# Side-chain swaps in a minibinder against a flavodoxin-like protein

The target was a flavodoxin-like domain-containing protein from Veillonella montpellierensis.

Target sequence: MNEIAVVYSTLTGNTKLVAEAVAKALDTTAIFDVKEAPDVSAYDKICVGYWVDRGTADASTRDFMATLHEKEVFVFGTLGANPLSPHGEHSKVAAAGCVPADCHVVGSFICQGKIDPKIIEMFKKMPLTNSHAATEENQQLWADAESHPNEEDLQAAMTAARAAFHK

Starting binder: QPPLTPLEQALFDKFKEFYLQISDFFPDVDEEMIRQFVREYFAEYGGEGELTEAIFENFVLHFMNEADKR

Backbone model:
């Protein structure tokens, strides 16, 4: 019998990979794509997974979070940019802030996800004056993102999930 | 503002879905801005008929340059 439900929103699969690791860490088979409109009323403990859209959780995740009442919530997410940047930290805080006030955020986690190579190829066509041009720094960011979420990210997510629910 | 032409509408609809993949890099863009970029693109470069992959890719490159300037 599952004690904890995991609900995720994913655009390109990054958040689904993290959600699967979280579900494994918490020994639950109650894992749902938010598009399934899952009924989580039977669960007191919810993990909610988002992808970053304009500095916060994506709209589907925010809509799902708004339906939660009196839950313990572990929040996790992915973004293509550097999760350790001010943007990454702001996004993590903003996303956790979307959880309703009558719920208790028991933990929060964010990691980098893979950027579609077609998008990287478009960035490479930008003039050097563009903030996303093929500078040495941006090329390193894209190379790092290509391998993410990696095993270290998944292990960190699993550790954070266990800590959030005292497992 | 006149309604978008069928070609403009097709580009707008396809780009709205694509934009979600890059919203992390261009966070200050709303739907009306996208509509405005689509109108500006066709005003400058023209175009007729059905949406092609070439038109879409050229628009994405145009968007990435113009959004960065703002």
């Amino acid at each position: 019998m599952n004690e904890i439900a995991v609900v995720y929103s994913t655009l390109t699969g990054n958040t689904k990979l993290v959600a699967e690791a979280v579900a494994k860490a918490l020994d639950t088979t109650a894992i749902f794509d938010v598009k399934e409109a899952p009924d989580v009323s039977a669960y007191d403990k919810i993990c909610v997974g988002y992808w970053v859209d304009r500095g916060t959780a994506d709209a589907s995740t925010r809509d799902f979070m708004a339906t939660l009442h009196e839950k313990e919530v572990f929040v996790f997410g992915t973004l293509g940019a550097n999760p350790l940047s001010p943007h990454g930290e702001h996004s993590k805080v903003a996303a956790a802030g979307c959880v309703p006030a009558d719920c208790h955020v028991v933990g929060s986690f964010i990691c980098q996800g893979k950027i579609d190579p077609k998008i990287i190829e478009m960035f490479k066509k930008m003039p050097l004056t563009n903030s996303h041009a093929a500078t040495e720094e941006n090329q390193q960011l894209w190379a790092d993102a290509e391998s993410h979420p990696n095993e270290e990210d998944l292990q960190a997510a699993m550790t954070a999930a266990r800590a959030a629910f005292h497992k | 503002q006149p309604p978008l032409t069928p070609l403009e509408q097709a580009l707008f609809d396809k780009f709205k879905e694509f934009y979600l993949q890059i919203s992390d890099f261009f966070p200050d863009v709303d739907e009306e801005m996208i509509r405005q970029f689509v109108r500006e693109y066709f005003a400058e470069y023209g175009g007729e008929g059905e949406l092609t992959e070439a038109i879409f890719e050229n628009f994405v490159l145009h968007f990435m340059n113009e959004a960065d300037k703002r």

All structures and binding effects described here were computed rather than measured.

## Lysine 16 to phenylalanine, leucine 20 to proline, aspartate 68 to glutamate

Binder Lys16 had no steady contact, Leu20 touched target Leu11 and Trp51, and Asp68 hydrogen-bonded to target Ser131. Together, the swaps worsened predicted binding. Glu68 kept its bonds, but Pro20 lost Leu11 and Phe16 only grazed target Arg54. Binder Asp24 also lost a hydrogen bond, suggesting a less well seated loop.

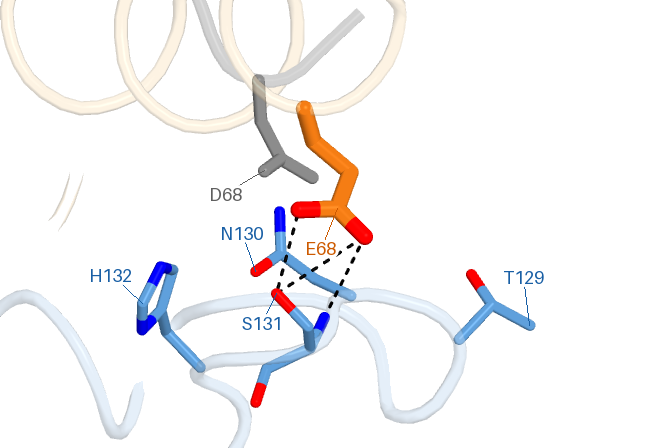
Aspartate 68 to glutamate near target Asn130 and Ser131, with the old side chain gray, the new one orange and target residues blue. Here and below, any dashes link polar atoms that lie close in one sampled model; the description keeps to bonds found in a majority of the models.

## Phenylalanine 18 to glutamate

Phe18, in the binder's first helix, rested against target Ile119. This candidate was predicted to bind far more loosely than the parent sequence, still the starting binder. No reliable placement emerged, perhaps because a charge had replaced a hydrophobic contact this arrangement needed.

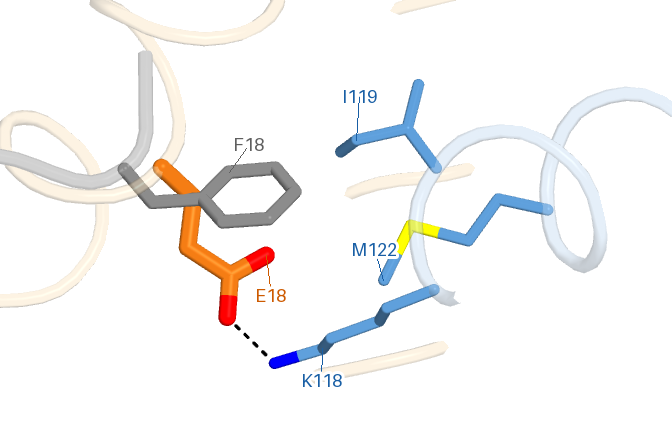
Phenylalanine 18 to glutamate near target Lys118 and Ile119.

## Asparagine 65 to glutamate

Asn65, in the binder's third helix, touched target Pro127. The swap neither helped nor hurt predicted binding and was not kept. Glu65 additionally reached target Met126, while binder Phe25 lost target Ala81, possibly an even trade.

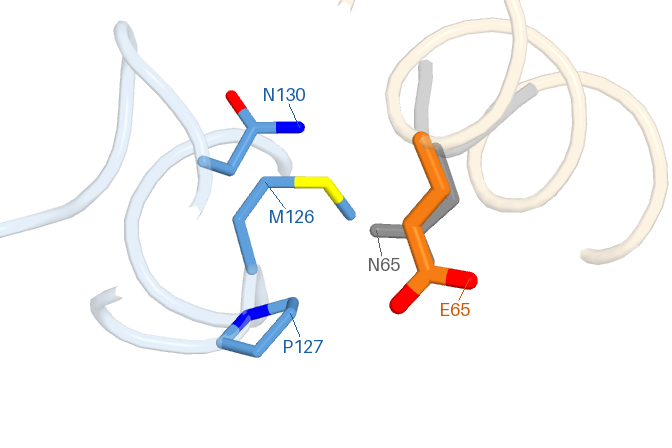
Asparagine 65 to glutamate near target Met126 and Pro127.

## Phenylalanine 18 to glutamate, leucine 20 to proline, asparagine 65 to glutamate

These binder residues touched target Ile119, Leu11 and Trp51, and Pro127, respectively. The combination was a predicted upgrade and became the parent sequence. Glu18 formed a backbone hydrogen bond with target Lys118, Pro20 kept leucine's partners, and Glu65 made only glancing contacts. Binder Tyr19 moved from target Arg54 to Lys118 and Ile119, plausibly replacing the lost phenylalanine ring. Neither glutamate had helped alone, so the effect apparently depended on context.

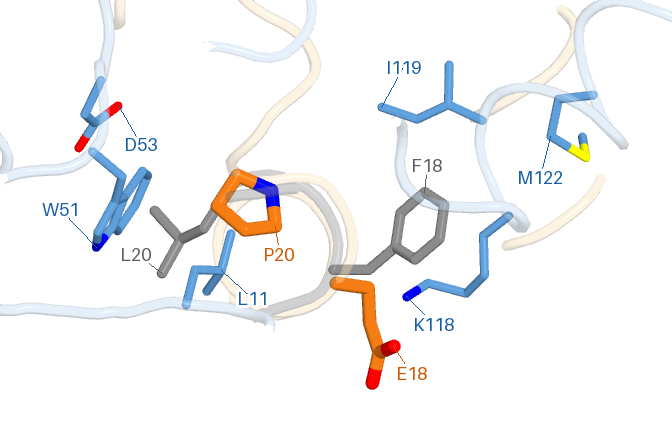
Leucine 20 to proline and phenylalanine 18 to glutamate near target Leu11, Trp51 and Lys118.

## Glutamate 18 to methionine, phenylalanine 25 to serine, methionine 64 to isoleucine

Binder Glu18 bonded to target Lys118, while Phe25 and Met64 lay against a hydrophobic patch around target Phe123. Predicted affinity fell sharply, and the model could not settle on a complex. Serine probably left the patch underfilled, although the other swaps may have contributed.

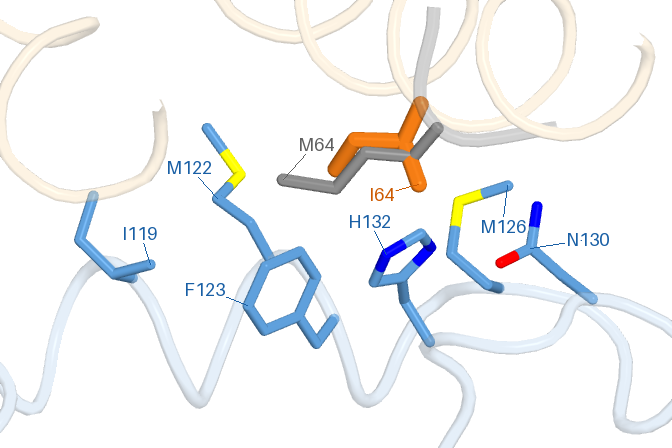
Methionine 64 to isoleucine near target Met122, Phe123 and Met126.

## Glutamate 18 to histidine

Binder Glu18 held a backbone hydrogen bond with target Lys118. With histidine, predicted binding worsened. His18 touched the lysine without that bond, and binder Gln21 and Leu61 lost contacts. In this arrangement, an acid probably suited the positive lysine better.

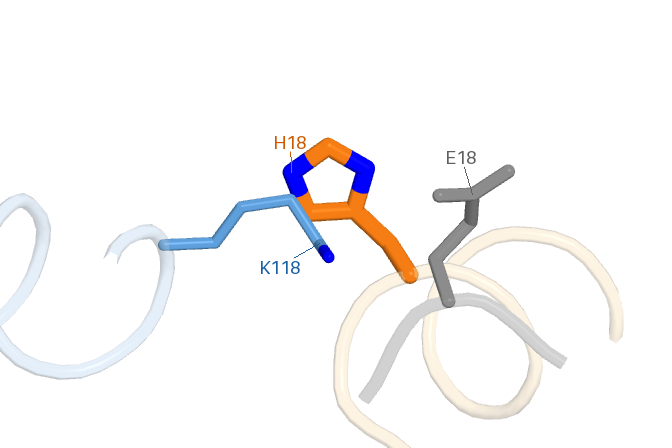
Glutamate 18 to histidine beside target Lys118.

## Glutamate 31 to arginine

Glu31, in the binder's second helix, formed a salt bridge with target Arg54. The candidate was predicted to bind more loosely. Arg31 put two positive charges together, and this likely outweighed a new salt bridge between binder Glu18 and target Lys118.

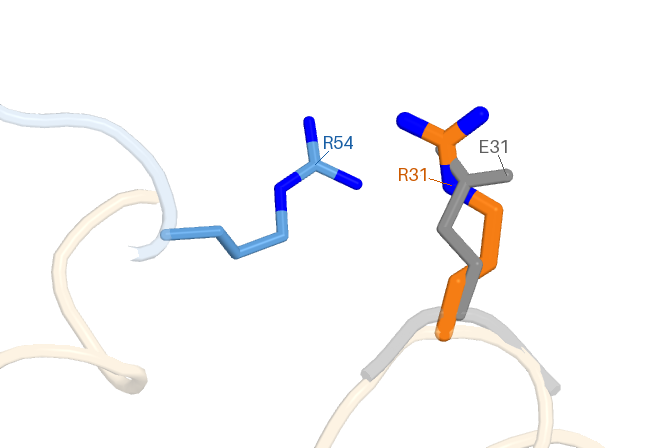
Glutamate 31 to arginine beside target Arg54.

## Glutamate 18 to aspartate, serine 23 to asparagine, valine 60 to threonine

Binder Glu18 bonded to target Lys118, Ser23 bonded to the backbone of target Arg54, and Val60 touched target Met122. The swaps made little difference to predicted binding and were not kept. Asn23 lost the hydrogen bond, but all three residues retained their partners, which may explain the tolerance.

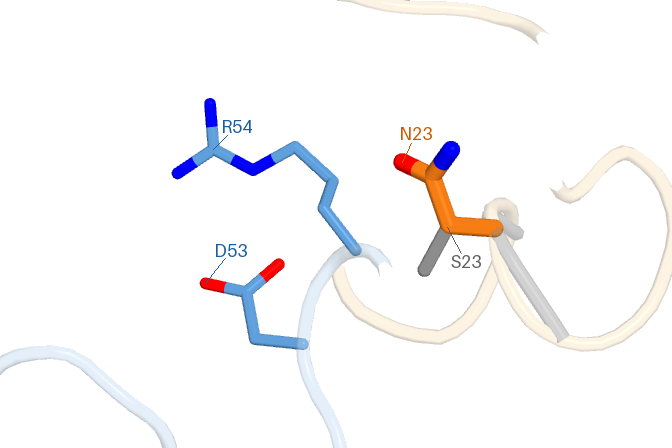
Serine 23 to asparagine near target Asp53 and Arg54.

## Lysine 16 to phenylalanine

Binder Lys16 now sat close to the like-charged target Arg54. The swap was a predicted upgrade and entered the parent sequence. Phe16 lay against the arginine, probably replacing repulsion with a favorable meeting of aromatic ring and positive charge. Binder Glu18 also traded its backbone bond for a salt bridge with target Lys118.

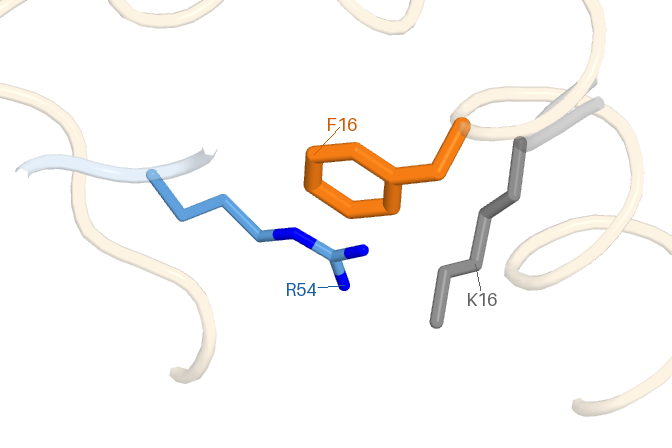
Lysine 16 to phenylalanine beside target Arg54.

## Isoleucine 22 to valine, aspartate 24 to phenylalanine, phenylalanine 26 to valine

In the binder's loop, Ile22 touched target Ile119 and Met122, Asp24 hydrogen-bonded to target Gly80 and His87, and Phe26 touched target Phe123 and His132. Predicted affinity dropped steeply. No credible complex remained, plausibly because two hydrophobic residues shrank while a bulky ring replaced a polar anchor.

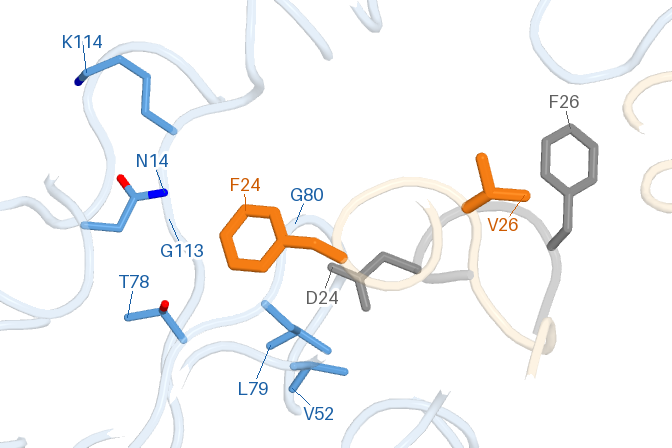
Aspartate 24 to phenylalanine and phenylalanine 26 to valine, with target Val52, Leu79 and Gly80.

## Tyrosine 19 to tryptophan, phenylalanine 25 to methionine, aspartate 68 to glutamate

Binder Tyr19 covered target Lys118, Ile119 and Met122; Phe25 touched target Gly80, Ile115, Ile119 and Phe123; and Asp68 bonded to target Ser131. Predicted binding worsened greatly. Trp19 and Glu68 kept their partners, but Met25 lost Ile119, and binder Gln21 lost its bonds to the target backbone. These changes did not clearly explain so large a decline.

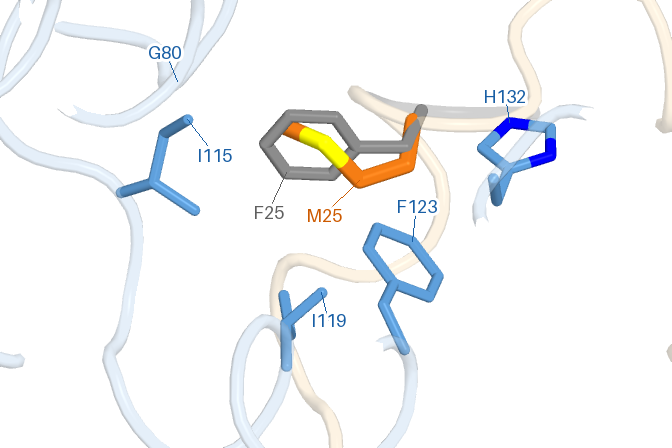
Phenylalanine 25 to methionine near target Ile115, Ile119 and Phe123.

## Phenylalanine 16 to alanine, tyrosine 19 to alanine, phenylalanine 25 to lysine

Binder Phe16 lay against target Arg54, while Tyr19 and Phe25 both met target Ile119 and nearby residues. This candidate was predicted to bind far more loosely. Its position was unresolved, likely because three rings vanished and a charge faced a hydrophobic surface.

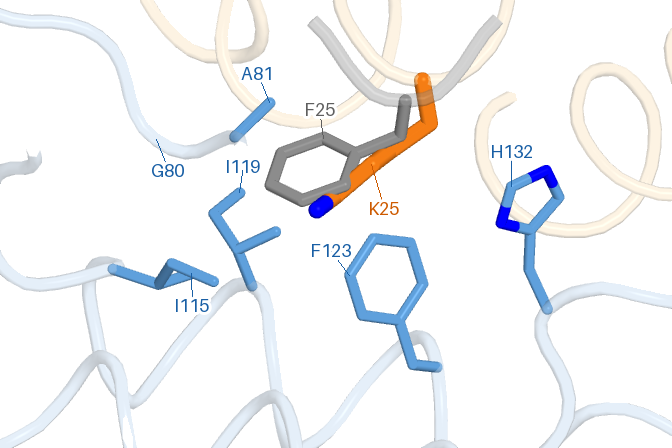
Phenylalanine 25 to lysine near target Ile115, Ile119 and Phe123.

## Phenylalanine 25 to isoleucine, glutamate 31 to alanine, leucine 61 to arginine

Binder Phe25 occupied the target's hydrophobic patch, Glu31 paired with target Arg54, and Leu61 brushed target Met126. The swaps badly hurt predicted binding. Ile25 reached only target Ile115, and neither Ala31 nor Arg61 made steady contact. Lost packing and the missing salt bridge probably both mattered.

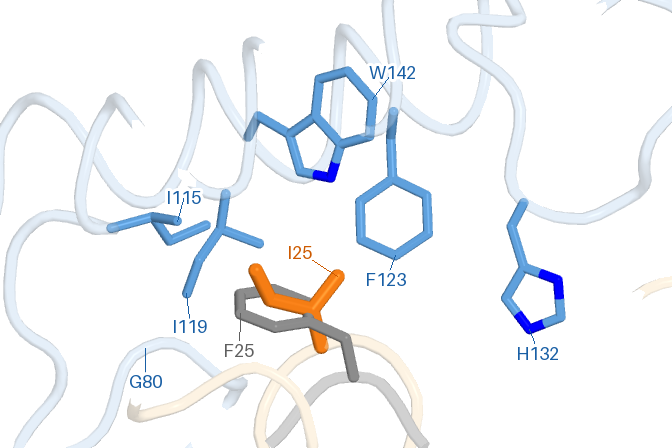
Phenylalanine 25 to isoleucine near target Ile115 and Phe123.

## Glutamine 21 to glycine, glutamate 31 to aspartate, aspartate 68 to glutamate

Binder Gln21 hydrogen-bonded to the backbone of target Lys114 and Asp116, Glu31 paired with target Arg54, and Asp68 bonded to target Ser131. The candidate was a predicted upgrade and became the parent sequence. Gly21 gave up those backbone bonds, Asp31 kept the salt bridge, and Glu68 added packing against Ser131. Binder Ile22 shifted from target Met122 to Phe123. Glycine may have relaxed the loop, but no swap was tested alone.

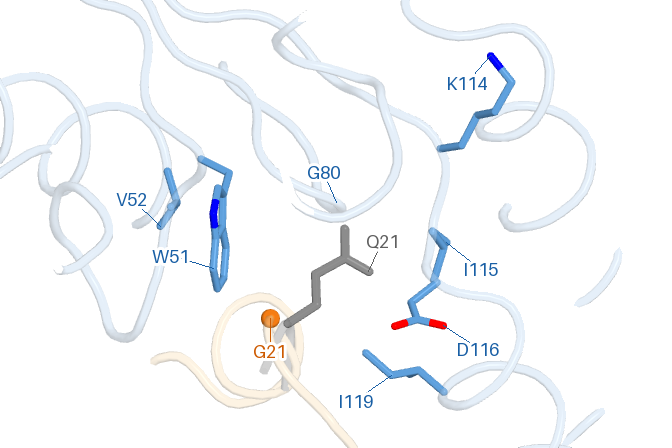
Glutamine 21 to glycine near target Trp51, Lys114 and Asp116.

## Isoleucine 22 to leucine, arginine 35 to lysine, histidine 62 to phenylalanine

Binder Ile22 touched target Ile119 and Phe123, whereas Arg35 and His62 had no steady target contact. Predicted affinity diminished. Leu22 additionally reached target Met122, and the other two stayed off the interface, so the contacts did not explain the loss.

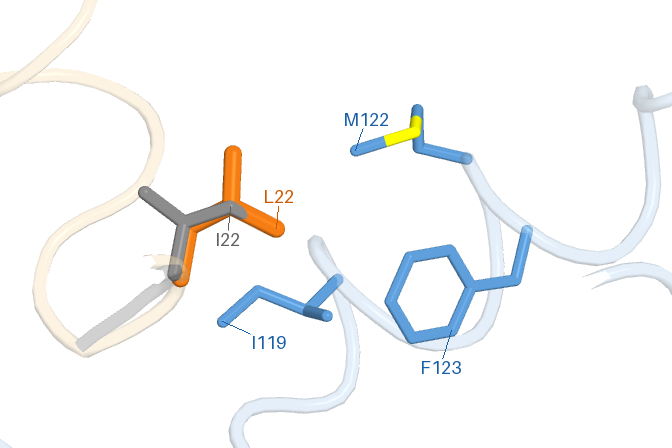
Isoleucine 22 to leucine near target Ile119, Met122 and Phe123.

## Isoleucine 22 to leucine, aspartate 30 to asparagine, glutamate 48 to proline

Binder Ile22 again started against target Ile119 and Phe123, while loop residues Asp30 and Glu48 lacked steady target contacts. Predicted binding worsened. Leu22 again added target Met122, and the others made no lasting contact. Leucine's presence in both candidates hinted that isoleucine's shape fitted better, without isolating the cause.

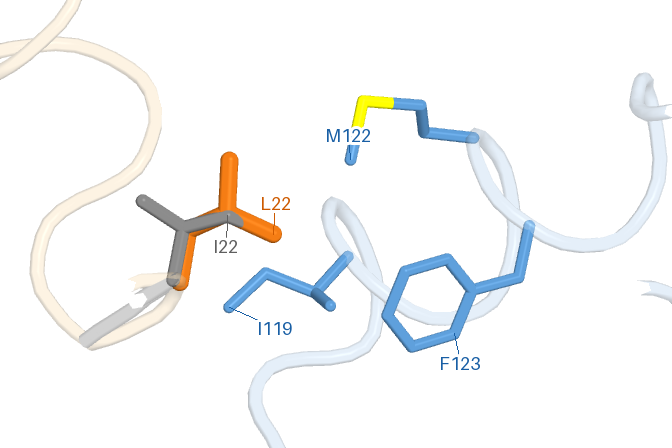
Isoleucine 22 to leucine, with target Ile119, Met122 and Phe123 drawn.

## The resulting binder

The best design carried Phe16, Glu18, Pro20, Gly21, Asp31, Glu65 and Glu68. It was predicted to bind far better than the starting binder, with a confidently modelled interface.

Final binder: QPPLTPLEQALFDKFFEEYPGISDFFPDVDDEMIRQFVREYFAEYGGEGELTEAIFENFVLHFMEEAEKR

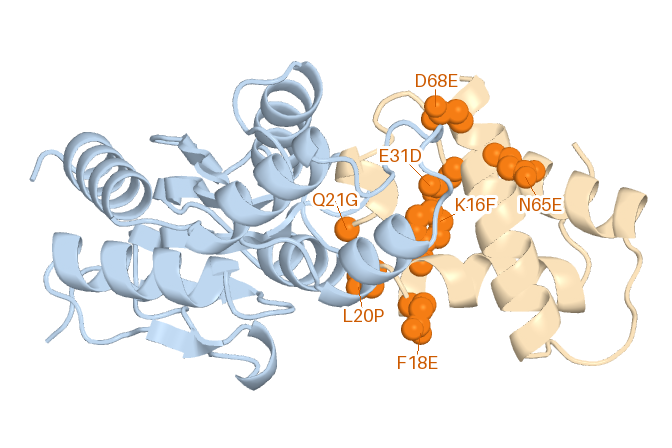
The final complex, with the target pale blue, the binder pale orange and side chains differing from the start as orange spheres.

## What the predictions favored

The predictions favored hydrophobic coverage of target Ile115, Ile119, Met122, Phe123 and Met126 by binder Tyr19, Ile22, Phe25, Phe26, Val60, Leu61 and Met64. Every candidate replacing Phe25 fared far worse, though always alongside other swaps. Binder Pro20 covered target Leu11 and Trp51.

Target Arg54 was best served by an aromatic ring at binder position 16 and an acid at 31. Target Lys118 suited an acid at 18, but only once the neighboring loop had rearranged. Binder Asp24 supplied hydrogen bonds to target Gly80 and His87, and an acid at 68 bonded to target Ser131.

The predictions argued against positive charge near target Arg54, smaller or polar replacements for the loop's aromatic rings and, less firmly, leucine at binder position 22. Additional contacts alone did not ensure better predicted binding, and a swap that failed in one setting could belong to an improvement in another.